A histidine, the residue that relays phosphoryl groups in HPt domains, lay along the helical site studied here. The target was a bacterial HPt domain-containing protein, represented by this sequence: MIYGKKSMNKQEIEFQESFLIIQKNYILKLQKQILRINIIKTELKADPPDENLLKELYQLAHSICGSSAMFNLLRISDIACELESLLKAILNSNTKYTNQYSQIVDLINQLNNKLSELEN

The starting minibinder, which served as the first working design, was: MNEEDQLEFLILILKVAKKSSDPEELEEKARQEVEKSGDDDSDEFGRVLDIFLARFGPKSFKRAKKSMDDLIDFLEEQLEIAKAAKKAQ

All structures and binding changes were computed from modelled interfaces, and none was measured.

The first mutant combined E44Y, in helix 3 against target Q11, with F74L, in helix 4 against target I22, N25, Y26 and F71. As a result, predicted affinity fell. The tyrosine still met Q11, but the leucine reached only Y26, suggesting that it was too small to replace the ring.

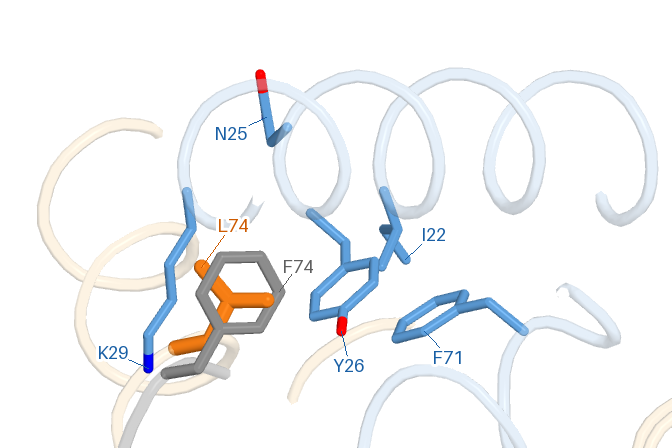
F74L beside target I22, N25, Y26 and F71, with the old side chain gray, the new one orange and target residues blue. These views use one predicted model apiece and draw its polar contacts as dashes; a bond that most other predictions lack is treated as absent in the text.

R47S changed another neighbour of target Q11, while L71F changed a leucine resting on target S67, M70 and F71. This mutant's computed affinity was lower than the working design's. The serine only grazed the target. The phenylalanine kept the leucine's partners, but binder L14 lost M70, perhaps displaced by the added bulk.

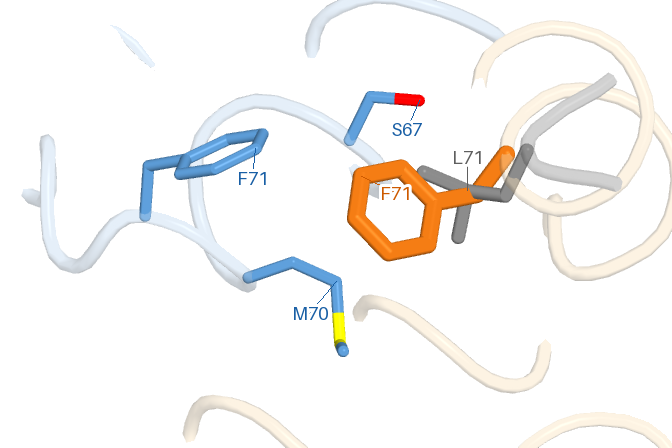
L71F beside target S67, M70 and F71.

L71I altered the same leucine, together with I51L in helix 3, where isoleucine touched target E12 and F15. This sequence was predicted to bind more tightly and became the working design. Both positions kept their partners, while binder R55 gained target F15 and binder L75 gained target F71. Altered branching may have let the helices settle more closely.

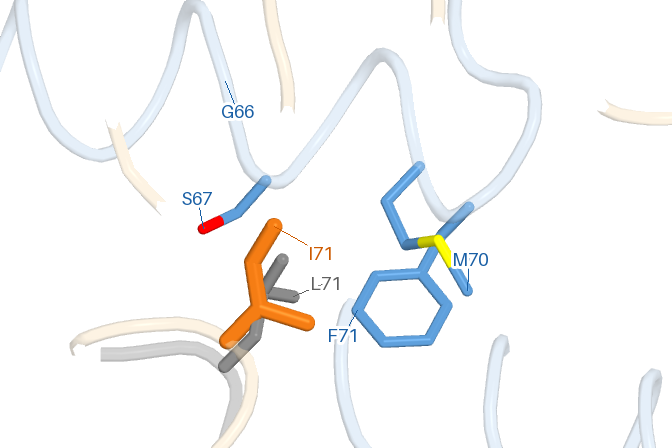
L71I beside target G66, S67, M70 and F71.

F74Y added a hydroxyl to the ring now lying against target N25, Y26, K29 and F71. In the model, this binder held the target far less well. The tyrosine hydrogen-bonded to the backbone of N25 and Y26, but binder Q78 lost N25. Accommodating the hydroxyl apparently cost more than its bonds returned.

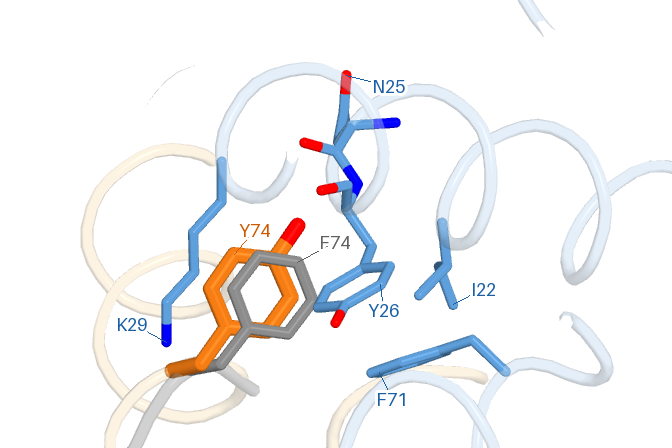
F74Y beside target N25, Y26, K29 and F71.

R47N, next to target Q11, accompanied S67L, where the binder's serine touched target G66 and hydrogen-bonded to the H62 backbone. Predicted affinity was essentially neither gained nor lost, and neither mutation was kept. The asparagine bonded to Q11 and the leucine covered target H62, S63 and G66, possibly offsetting the lost serine bond.

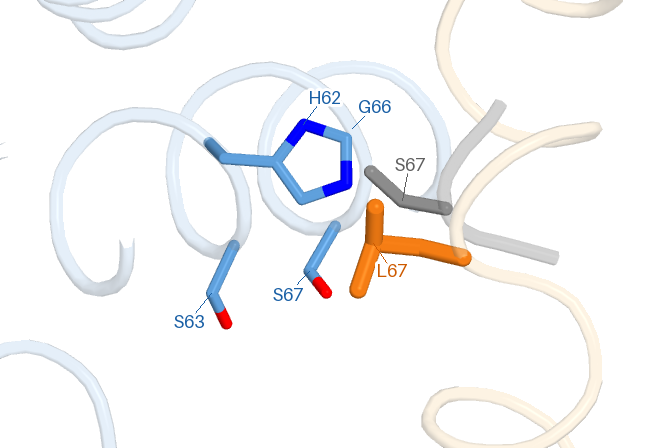
Binder S67L beside target H62, S63 and G66.

K59E and R63M replaced two helix 4 residues salt-bridged to target D78; the arginine also hydrogen-bonded to target S77 and lay across C65, A69 and C81. The mutant's computed affinity was lower. The glutamate had no lasting contact and the methionine retained only A69 and C81, so the missing polar interactions probably mattered.

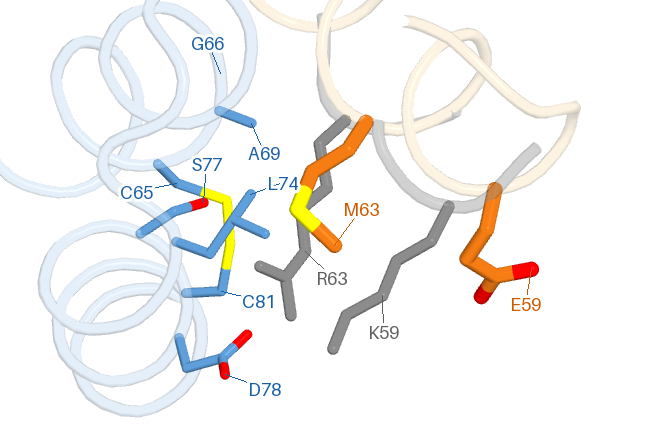
R63M and K59E with target A69, S77, D78 and C81.

R63G removed that arginine's side chain, and I71V shortened the isoleucine on target S67, M70 and F71. This sequence was predicted to bind much more loosely. The valine kept its partners, whereas the glycine merely brushed target C65 and G66 and may also have weakened the helix.

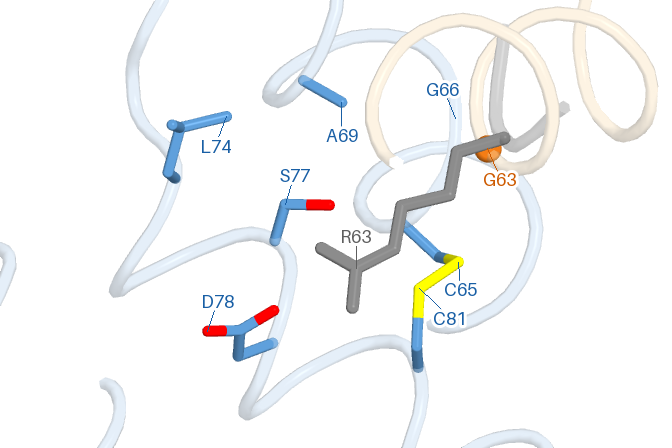
R63G with target C65, G66, S77 and D78.

R63D reversed the charge facing target D78, alongside L7I in helix 1, against target I22. The modelled binder held on far less well than the working design. The isoleucine kept I22, while the aspartate touched target C65 and C81 close to D78, probably turning attraction into repulsion.

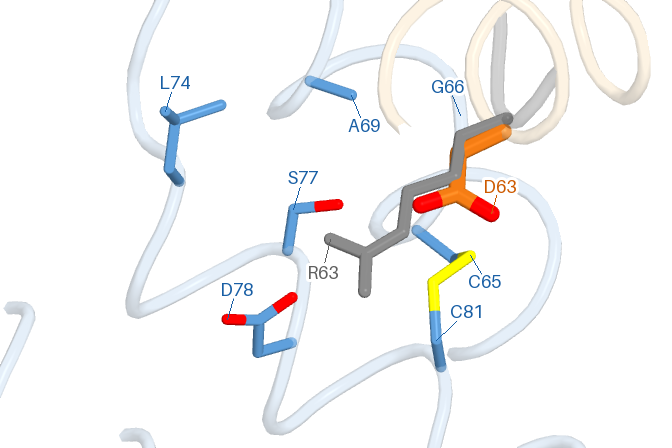
R63D with target C65, D78 and C81.

F74E replaced the ring on target N25, Y26, K29 and F71, and Q78N shortened the glutamine hydrogen-bonded to N25. Predicted affinity dropped sharply as a result. The glutamate kept only K29, through a salt bridge, and the asparagine made no stable contact. An ion pair seemed a poor substitute for broad aromatic packing.

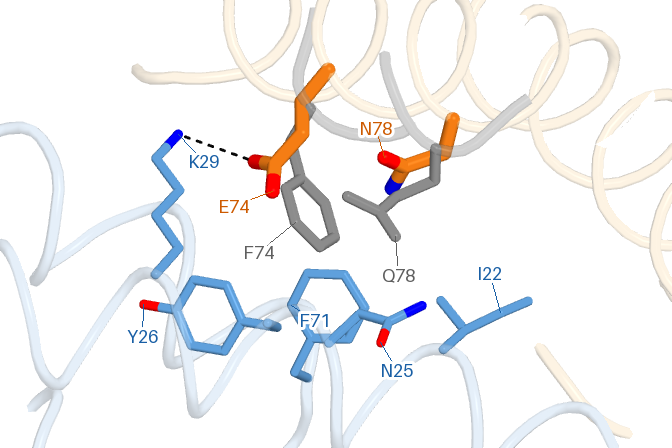
F74E and Q78N with target N25, Y26, K29 and F71.

L10A trimmed a helix 1 leucine that skimmed target I22, and R47V replaced the arginine on target Q11. Computed affinity was much lower. The alanine lost touch and the valine kept Q11, changes that hardly explained so large a loss. The binder's own packing may have suffered.

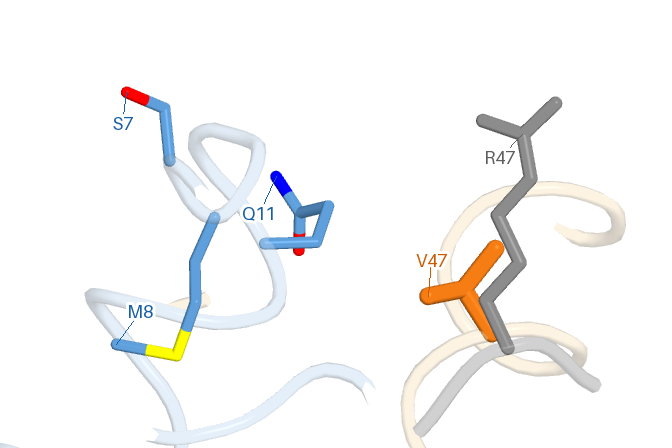
R47V beside target S7, M8 and Q11.

L75Y and Q78R altered the helix 4 contacts with target F71 and N25, respectively. This sequence was predicted to bind more loosely. Although the tyrosine added target I22, the arginine touched N25 without hydrogen-bonding to it, which may have outweighed the extra packing.

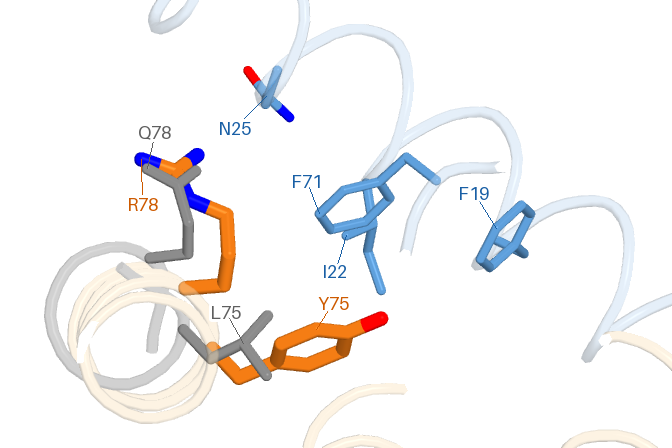
L75Y and Q78R with target I22, N25 and F71.

F52M replaced a helix 3 ring spanning target F15 and M70, and R63Y replaced the arginine bonded to target S77 and D78. The binder bearing both was expected to hold the target far less well. The methionine lost M70, and the tyrosine retained only target C65, A69 and C81, again suggesting that packing could not replace the arginine's polar bonds.

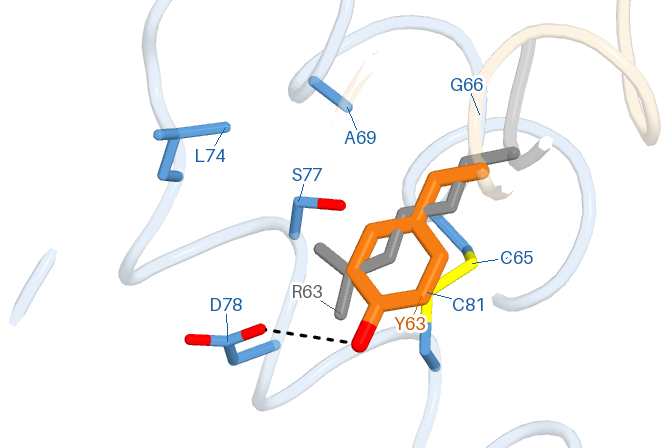
R63Y with target C65, A69, D78 and C81.

F52Y modified the same ring, together with F56L, at a loop residue touching target M70. Predicted affinity scarcely moved, and the working design stood. The tyrosine kept only target F15, but the leucine held M70 and binder A64 joined it, perhaps in compensation.

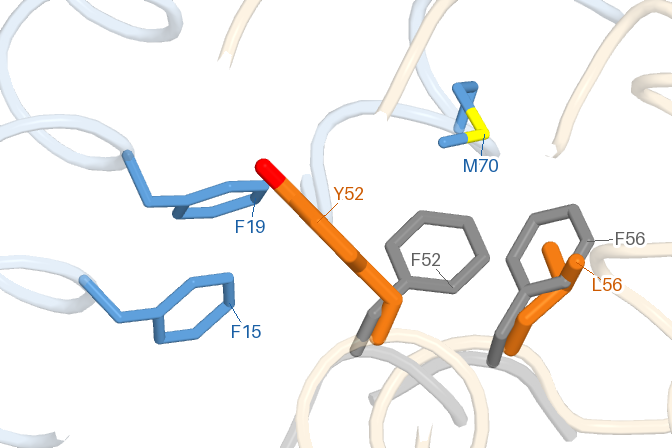
F52Y and F56L with target F15, F19 and M70.

E44D shortened an acid lying on target Q11 near the like-charged E14, and S67A removed the binder hydroxyl bonded to the target's H62 backbone. Computed affinity was higher, and both mutations entered the working design. The aspartate kept Q11 without crowding E14, the alanine stayed on target G66, and binder R47 gained a salt bridge to target E12. Reduced repulsion or alanine's preference for helices could have contributed.

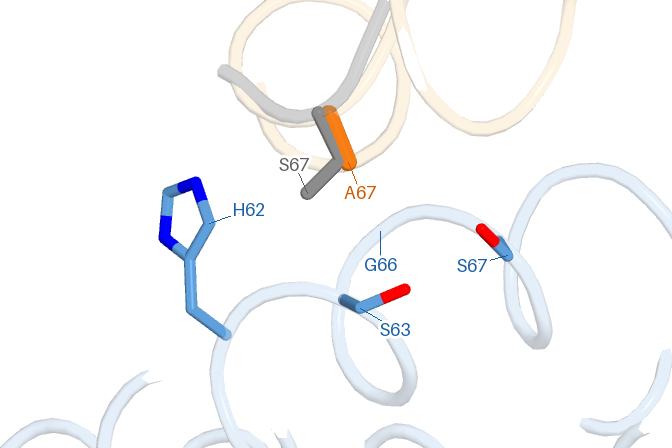
Binder S67A beside target H62, S63 and G66.

M68A truncated a helix 4 methionine that had no persistent target contact. The sequence was predicted to bind more tightly and was carried forward. The alanine made no such contact either, but binder L10 and A64 now reached target M70, suggesting an indirect benefit through repacking.

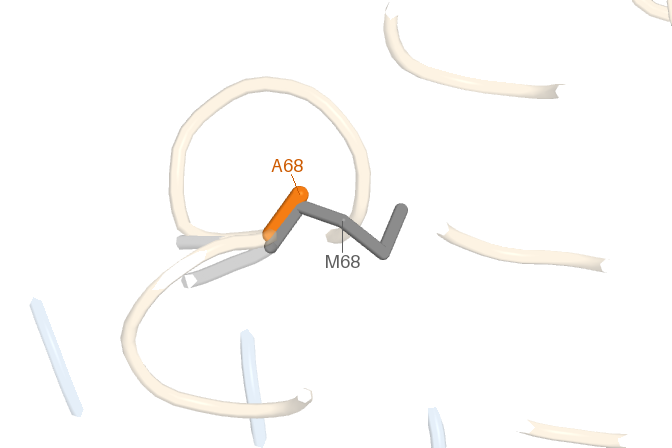
M68A, with no target residue near enough to be drawn.

A85R lay near the end of helix 4, outside the interface. In the model, this binder held the target about as well as the working design, which was retained. The arginine found no partner, consistent with that result.

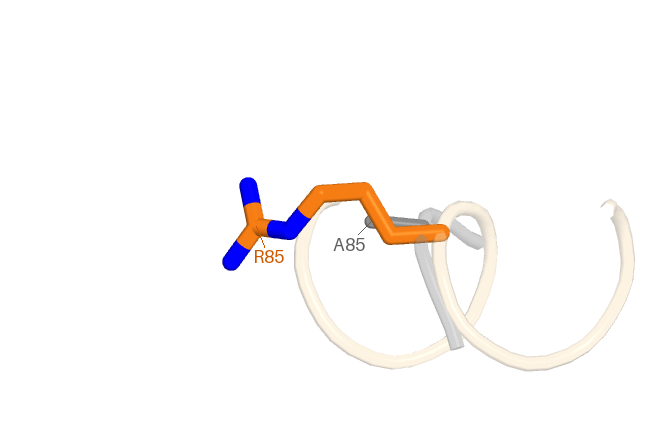
A85R, with no target residue near enough to be drawn.

F52Y was then tried alone, at the ring between target F15 and M70. It lowered predicted affinity. The tyrosine kept both partners, but binder F9 lost F15 and binder L51 lost target Q16. The hydroxyl may have disturbed this nonpolar patch, a cost perhaps masked earlier by F56L or the different background.

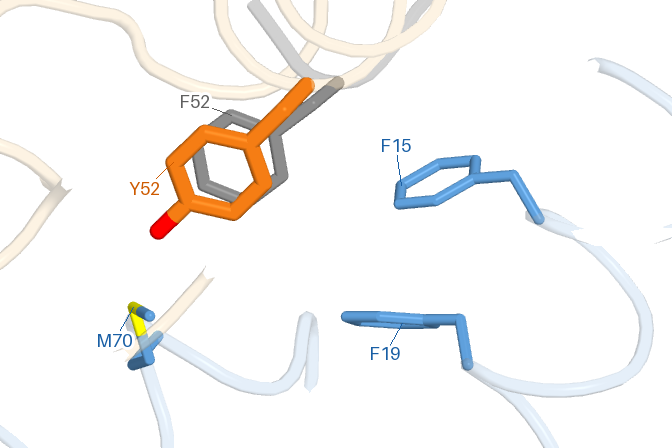
F52Y beside target F15, F19 and M70.

A17M, at a helix 1 position off the interface, accompanied R47F, where arginine now rested on target E12. Computed affinity was similar, and neither was kept. The methionine stayed clear of the target and the phenylalanine touched target Q11 and E12, suggesting that this position did not require a charge.

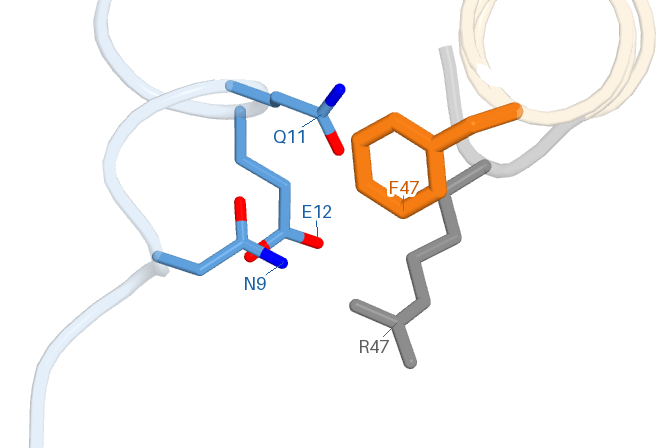
R47F beside target N9, Q11 and E12.

The best design carried E44D, I51L, S67A, M68A and L71I. Its interface was modelled with confidence, and its predicted binding far exceeded that of the start. Its sequence was: MNEEDQLEFLILILKVAKKSSDPEELEEKARQEVEKSGDDDSDDFGRVLDLFLARFGPKSFKRAKKAADDIIDFLEEQLEIAKAAKKAQ

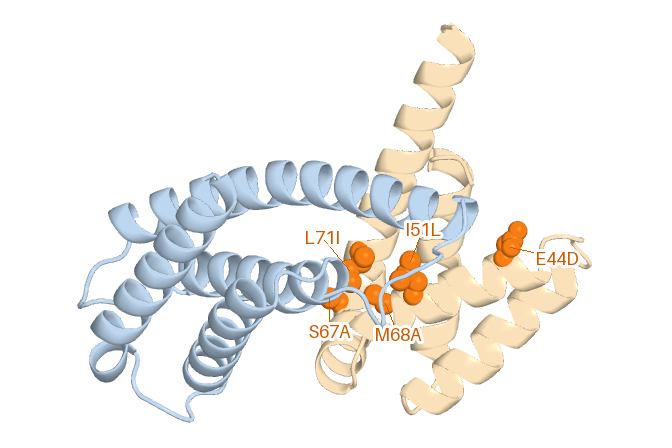
The final complex, with the target pale blue, the binder pale orange and the mutated side chains as orange spheres.

The predictions favored a binder that enclosed the target's F15, M70 and F71 in well-fitted nonpolar side chains: leucine at binder position 51, isoleucine at 71, and phenylalanine at 52 and especially 74. Around that core they favored arginine at 63, facing target S77 and D78, and probably glutamine at 78, facing target N25. Smaller residues were preferred elsewhere, namely alanine at 68 and, tested only together, aspartate at 44 and alanine at 67. They disfavored hydroxyls on either phenylalanine, an acid facing target D78, and every combination that removed the binder's R63, F74 or L10.